# Reading a nanobody interface, mutation by mutation

The target is a histidine kinase from Bacillales.

Target sequence: MDQAQKQEWYGQVASLCQSKAEEFAMLGYENVTAEEVWECVVSSYKEFPPLHRLVNDVLSLKPNKYMNYLMIQMYKNS

Starting nanobody, numbered sequentially along the chain: EVQVVESGGGLVQPGGSLRLSCAASGFTFSTSLYLLGWYRQAPGNQHERVAIILSAGMTDYPDSVKGRFTISRDNAKNTGYLQMNSLKSEDTAVYYCAALVRLGGWTSYWGQGTQVTVSS

The predicted pose of the binder on its target:
């Protein structure tokens, strides 16, 4: 896993992740951060997609997909 | 010490109701809880998700319990609940409470379980 590549990609969508986190906070998910949105979105990738798909995946993230991500974390981090 | 502890299990007739409680200590629901869940395991089976609730109140249930079971929480009491109505013999299992928290990283805490037996 290339941390430098991951950080570069996050830098390109960080403001979108922040906007999404604020959207989630308006829905009552106040403890969600931009970094957690990022980790949720990238958790499903085997390899990083083209930037336009990453942007779309951040924009289209909904609470049900975030819920599924948290259910996976429940078992992985006992 | 962070932990969750279940209570309220027991023997009940088919068609009956039970309310399970999940008392948390070492963290607070309002600041640290991301997901509270109830899971069950009957002998010879894998863990089955029964109900989950997110910090904002979004819930999810499998078809096997939908309409019969309701998860809730009381942030002031640091306690979650599972209301189980219209119980069936196939609901017989050990029920576990689990909490997903973020304390630096993701960490989940699982209770020891409470037995629910539905039998005439």
């Amino acid at each position: 896993m290339d941390q430098a590549q991951k950080q570069e990609w996050y830098g390109q969508v960080a403001s979108l992740c922040q906007s999404k986190a604020e959207e989630f906070a308006m829905l009552g998910y106040e403890n969600v951060t931009a970094e957690e949105v990022w980790e949720c979105v990238v958790s499903s990738y085997k390899e990083f997609p083209p930037l336009h798909r990453l942007v779309n995946d951040v924009l289209s993230l909904k609470p049900n997909k975030y819920m599924n991500y948290l259910m996976i974390q429940m078992y992985k981090n006992s | 010490e962070v932990q969750v502890v279940e209570s309220g299990g027991g023997l009940v007739q088919p068609g009956g109701s039970l309310r399970l409680s999940c008392a948390a200590s070492g963290f607070t629901f309002s600041t640290s809880l991301y997901l509270l869940g109830w899971y069950r395991q009957a002998p010879g089976n894998q863990h089955e998700r029964v109900a989950i609730i997110l910090s904002a109140g979004m819930t999810d249930y499998p078809d096997s319990v939908k309409g019969r079971f309701t998860i809730s929480r009381d942030n002031a009491k640091n306690t979650g609940y599972l209301q189980m109505n219209s119980l069936k013999s196939e609901d017989t299992a050990v029920y576990y409470c689990a909490a997903l928290v973020r304390l630096g990283g993701w960490t989940s805490y699982w209770g020891q379980g409470t037995q629910v037996t539905v039998s005439s």

All structures and effects described here come from comparing computational predictions, not from measurement.

## 1. Y34→D + S55→G + R102→S

Predicted affinity falls with Y34→D + S55→G + R102→S. In the starting binder, R102 in CDR3 forms a salt bridge with target E36, while Y34 in CDR1 and S55 in CDR2 make no steady contact. The variant cannot be placed reliably on the target. Removing a positive charge and adding a negative one may suit the region around E36 poorly, but the individual effects cannot be separated.

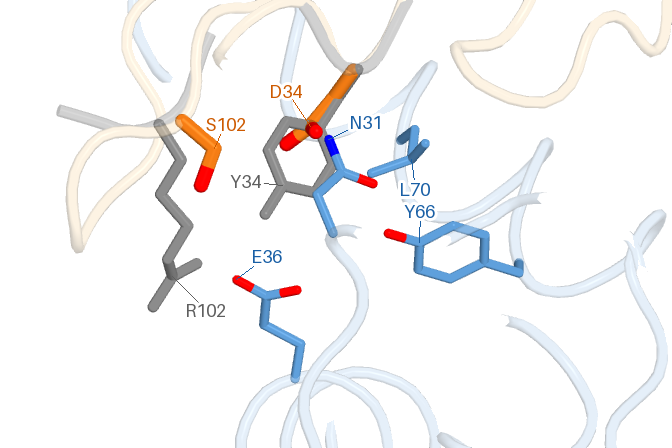
Y34→D and R102→S overlaid on the earlier pose, with old side chains gray, new ones orange and target N31, E36, Y66 and L70 blue. Here and below, any dashes link polar atoms that lie close in one sampled model; the text follows the consensus of the predictions, so the two can differ.

## 2. I52→V + L100→F

The pair I52→V + L100→F is computed to be unfavorable. Binder I52 in CDR2 rests against target M67 and M71, and L100 in CDR3 meets target L70, Q73 and M74. The new pose is uncertain. Both replacements remain hydrophobic, so size or shape may be the problem: valine shortens one side chain, and phenylalanine puts a rigid ring on the other.

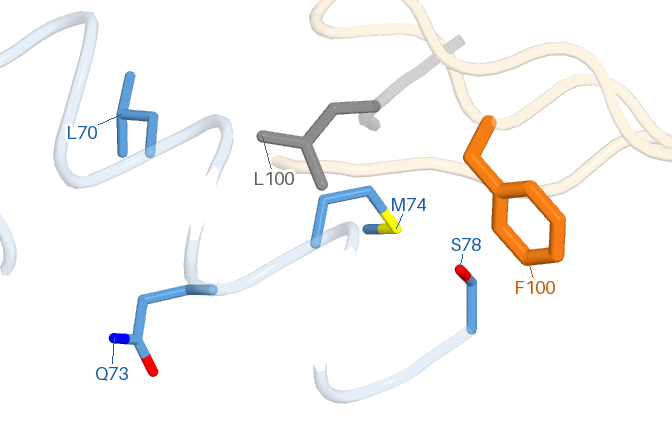
L100→F beside target L70, Q73, M74 and S78.

## 3. A98→Q + W106→Y

With A98→Q + W106→Y, both in CDR3, predicted binding is weaker. The small A98 touches target M74, and W106 lies against target L70 and Q73. No dependable pose emerges for the variant. Glutamine could crowd the methionine with a polar group, while tyrosine offers less ring surface than tryptophan.

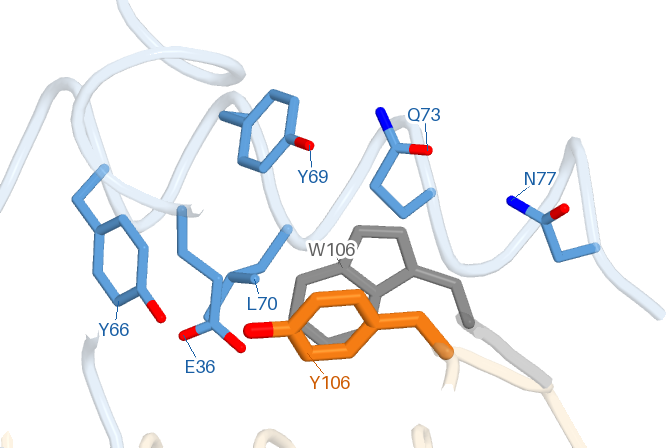
W106→Y overlaid on the earlier pose, near target Y69, L70, Q73 and N77.

## 4. A56→F + W106→H

A56→F + W106→H is predicted to diminish binding. Binder A56 in CDR2 sits against a target loop at G28 and Y29, where phenylalanine may lack room. Histidine would give target L70 a smaller, more polar partner than binder W106. Both ideas are inferences, since the variant's placement is unresolved.

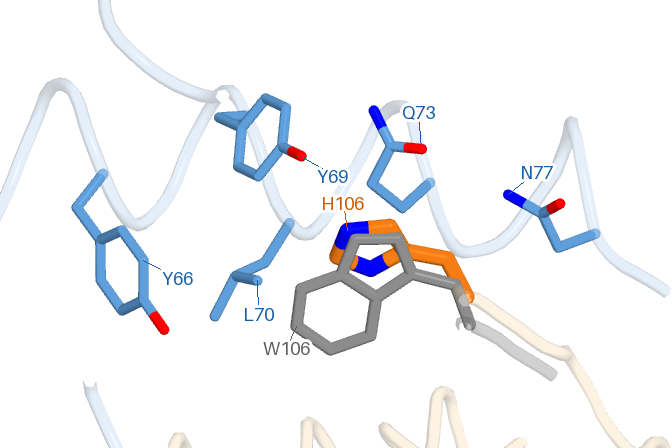
W106→H overlaid on the earlier pose, near target Y69, L70, Q73 and N77.

## 5. L35→Y + L100→V + S108→V

The predicted effect of L35→Y + L100→V + S108→V is negative. Binder L35 in CDR1 and L100 both contact target L70. S108 in CDR3 hydrogen bonds to the target backbone at M74, N77 and S78, which valine's side chain cannot do. Without a trustworthy pose, that loss cannot be weighed against the reshaping of the leucine contacts.

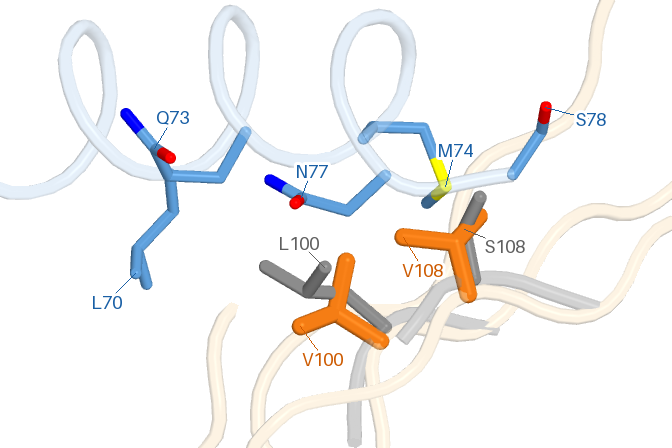
S108→V and L100→V overlaid on the earlier pose, with target L70, Q73, M74, N77 and S78.

## 6. D60→L + S108→L

Predicted binding is weaker after D60→L + S108→L, and the starting design remains the running best. Binder D60 in CDR2 lies against target M67, a plausible neighbor for leucine. At binder position 108, however, leucine replaces a hydrogen-bonding hydroxyl with nonpolar bulk. That may be the cost, although the variant has no reliable pose to confirm it.

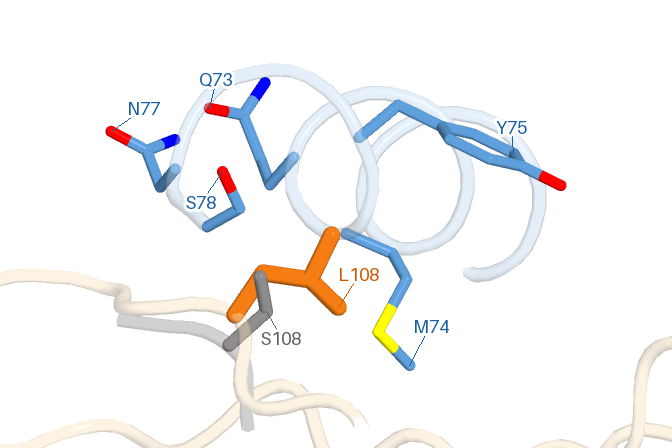
S108→L overlaid on the earlier pose, near target M74, Y75, N77 and S78.

## 7. S55→K + T59→I + T107→K

Predicted affinity rises sharply with S55→K + T59→I + T107→K, and all three mutations enter the running best. Where binder S55 had no steady partner, K55 reaches target N31 and forms a salt bridge with target E36. Binder I59 only grazes target M67, and K107, like the threonine before it, only grazes target N77.

The interface also shifts elsewhere. Binder L54 gains target Y66 and L70, and binder M58 gains target F24. Meanwhile, binder R102 releases E36, and S108 loses a hydrogen bond to the N77 backbone. The lysine at 55 is an appealing explanation for the gain, but this step does not isolate it.

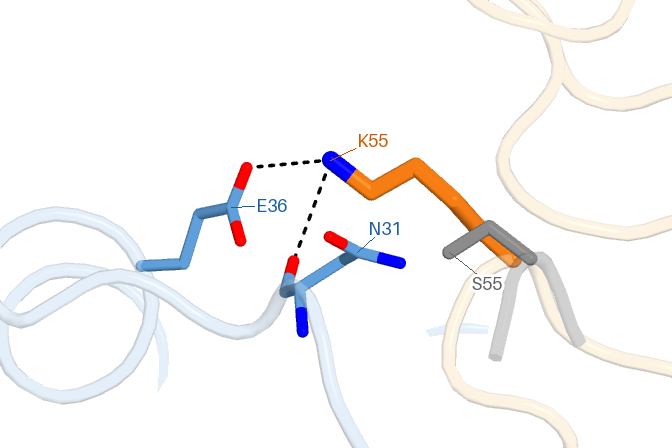
S55→K with target N31 and E36, the old binder overlaid on the new pose.

## 8. L54→T + D60→G

L54→T + D60→G, both in CDR2, is predicted to boost binding and becomes the running best. Binder T54 keeps leucine's contacts with target M67 and L70 but gives up Y66. G60 merely brushes M67, and binder framework residue Y39 regains a contact with target M74. Smaller side chains may let the surfaces settle together, or it may help to remove a charge beside the hydrophobic M67.

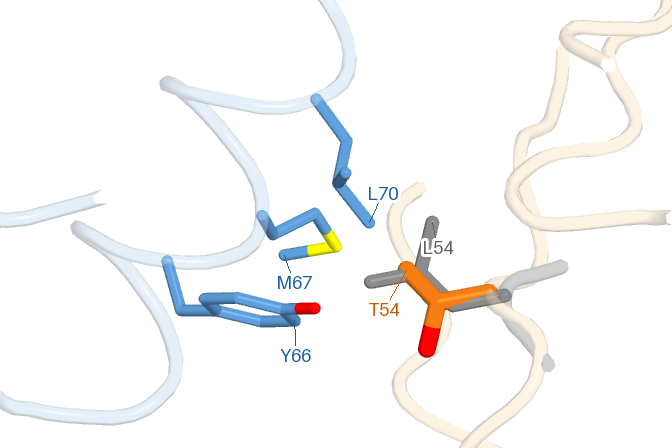
L54→T beside target Y66, M67 and L70.

## 9. K55→Q + I59→W + S108→Y

Predicted affinity falls steeply with K55→Q + I59→W + S108→Y. In the running best, K55 still touches target N31, though its salt bridge is no longer seen, and I59 is peripheral. Binder S108 fits against target M74 and S78 and hydrogen bonds to the M74 backbone. The variant finds no convincing pose. A tyrosine may be too large for the serine's site, and the lost charge or added tryptophan could also contribute.

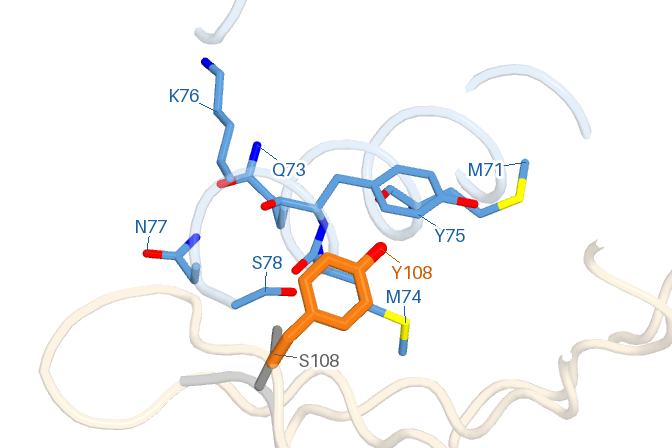
S108→Y overlaid on the earlier pose, among target Q73, M74, Y75, N77 and S78.

## 10. T54→A + A56→S

T54→A + A56→S has a negative predicted effect. Binder A54 retains target M67 but no longer reaches L70, whereas S56 preserves the contact with target Y29. The lost L70 contact is the visible difference, although a more polar residue against Y29 might carry its own cost.

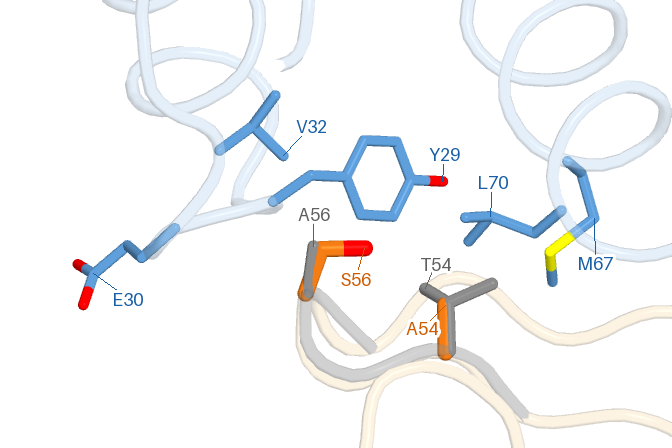
A56→S and T54→A with target Y29, E30, V32, M67 and L70.

## 11. G60→D + L103→R + S108→G

The combination G60→D + L103→R + S108→G is computed to be strongly unfavorable. It returns a charge to the neighborhood of target M67 and adds another at CDR3 position 103, which had no steady contact. Glycine at 108 removes the hydroxyl that bonds to the target backbone and may loosen the loop. The resulting pose is too uncertain to show which change matters most.

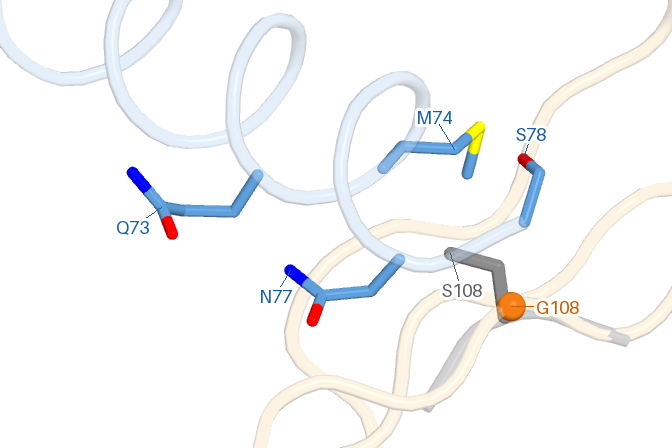
S108→G overlaid on the earlier pose, near target Q73, M74, N77 and S78.

## 12. A99→L + W106→Y

Predicted binding is much weaker with A99→L + W106→Y. Binder Y106 keeps tryptophan's contacts with target L70, Q73 and N77 and adds Y69, while CDR3 position 99 only skims target M74 before and after. Elsewhere, binder S108 gains a hydrogen bond to the backbone of target S78, and binder M58 loses target F24. These contacts do not explain so large a drop. Leucine might disturb the nanobody's own packing, but W106→Y also appears in the unfavorable step 3.

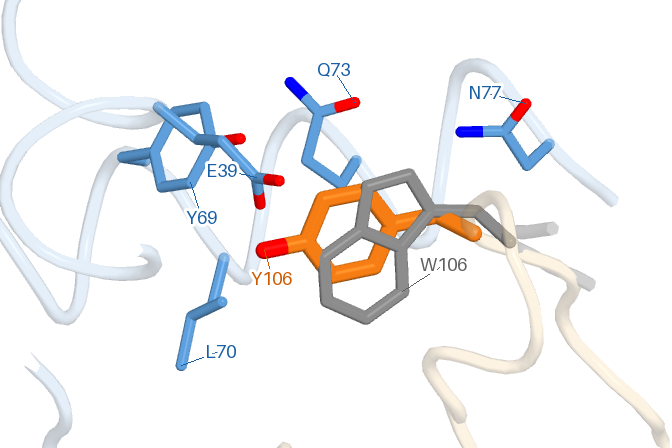
W106→Y with target E39, Y69, L70, Q73 and N77.

## 13. T54→A + I59→T

T54→A + I59→T is predicted to diminish binding. As in step 10, binder A54 loses target L70, while position 59 stays at the fringe of target M67 with either side chain. The repeated pattern suggests that alanine is too short here, although it is never tested alone.

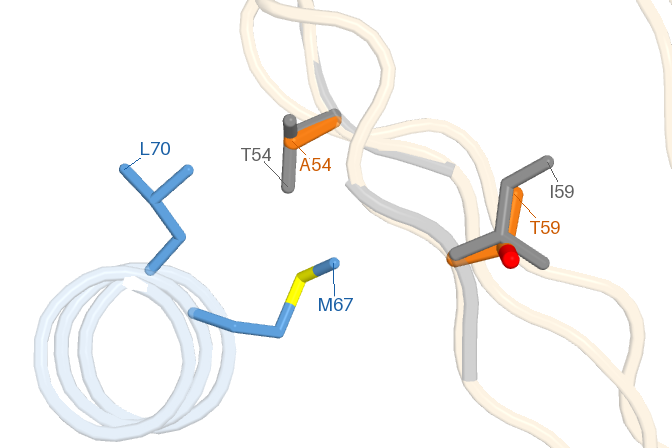
T54→A and I59→T beside target M67 and L70.

## 14. L35→Y + T54→V + I59→V

For L35→Y + T54→V + I59→V, the predicted effect is strongly negative. Binder L35 nestles among target L70, M71 and M74 in the running best, and the variant cannot be docked with confidence. The valines, both near target M67, change size only modestly. Suspicion therefore falls on the larger, more polar tyrosine, also present in step 5.

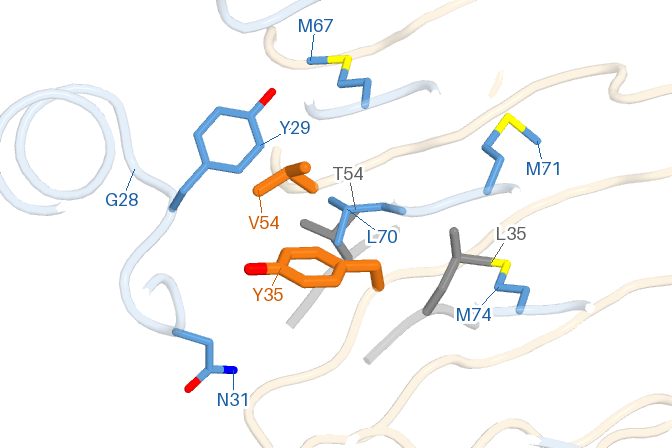
L35→Y and T54→V with target Y29, M67, L70, M71 and M74.

## 15. Y34→F + T54→S

Predicted affinity is essentially unchanged by Y34→F + T54→S, so the running best is kept. Binder Y34 by now hydrogen bonds to target E36. Phenylalanine loses that bond but still touches E36 and adds target L70. Binder S54 makes only glancing contact with target M67 and L70, while binder L35 gains M67. The new contacts may offset the losses, or a small hydroxyl-bearing residue may suffice at 54.

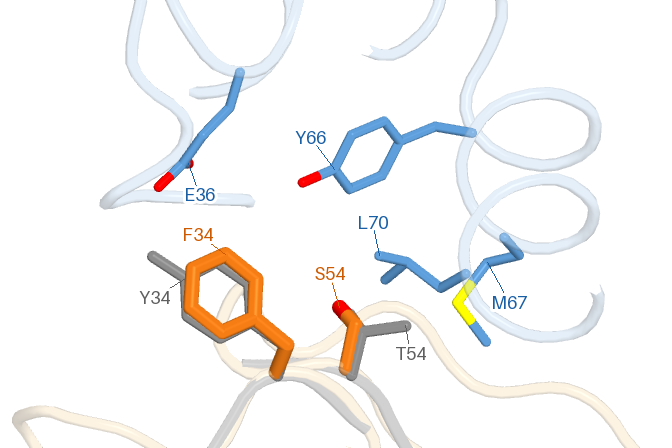
Y34→F and T54→S with target E36, Y66, M67 and L70.

## 16. L35→I + G57→E + S108→K

With L35→I + G57→E + S108→K, predicted binding is far weaker. Isoleucine moves the branch point of a side chain that meets target L70, M71 and M74. Glutamate replaces a CDR2 glycine at the edge of target Y29, and lysine puts a long, charged chain in the compact site of binder S108. Any of these could disrupt the fit, and no reliable pose distinguishes them.

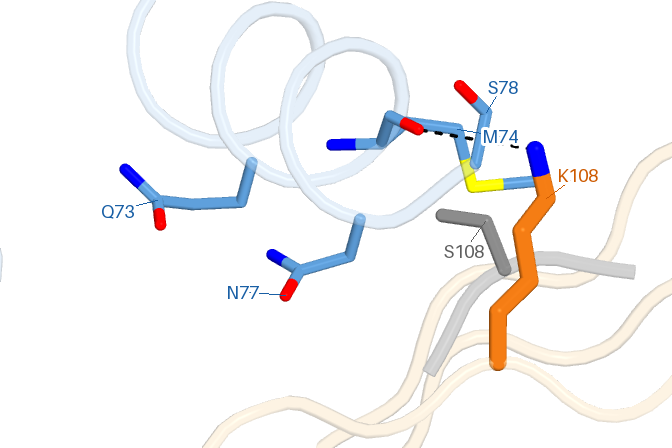
S108→K beside target Q73, M74, N77 and S78.

## What this target wants from a binder

The overall best is the design from step 8, carrying L54→T + S55→K + T59→I + D60→G + T107→K. Its predicted binding is far stronger than that of the start, and its interface is modelled with moderate confidence.

Final sequence: EVQVVESGGGLVQPGGSLRLSCAASGFTFSTSLYLLGWYRQAPGNQHERVAIITKAGMIGYPDSVKGRFTISRDNAKNTGYLQMNSLKSEDTAVYYCAALVRLGGWKSYWGQGTQVTVSS

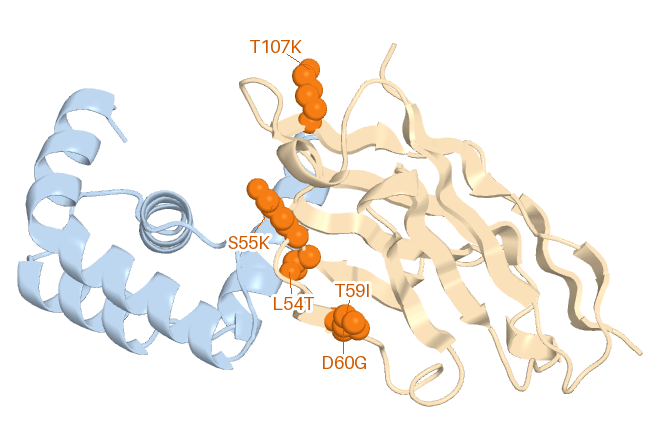
The whole final complex, with the target pale blue, the binder pale orange and side chains that differ from the start as orange spheres.

The predictions favor a closely fitted, largely hydrophobic surface against the target's helical M67, L70, M71 and M74. Binder L35, I52, A98, L100 and W106 supply it, supported by framework Y39 and R49. Binder M58 extends it across target F24, Y29, P63, Y66 and M67, and the small A56 also meets Y29.

Polar contacts border this surface. Binder Y34 hydrogen bonds to target E36, binder K55 meets target N31, and binder S108 and W110 hydrogen bond near the end of the target chain. The favored CDR2 combines threonine at 54, lysine at 55 and glycine at 60, though serine at 54 is tolerated alongside phenylalanine at 34.

The predictions argue for keeping serine at 108, since every variant that replaces it fares worse. They also discourage tyrosine at 35, alanine at 54, smaller rings at 106, and added bulk at 56 or at 98 through 100. Because every mutation arrives with others, these preferences are inferred from combinations and remain tentative for any single position.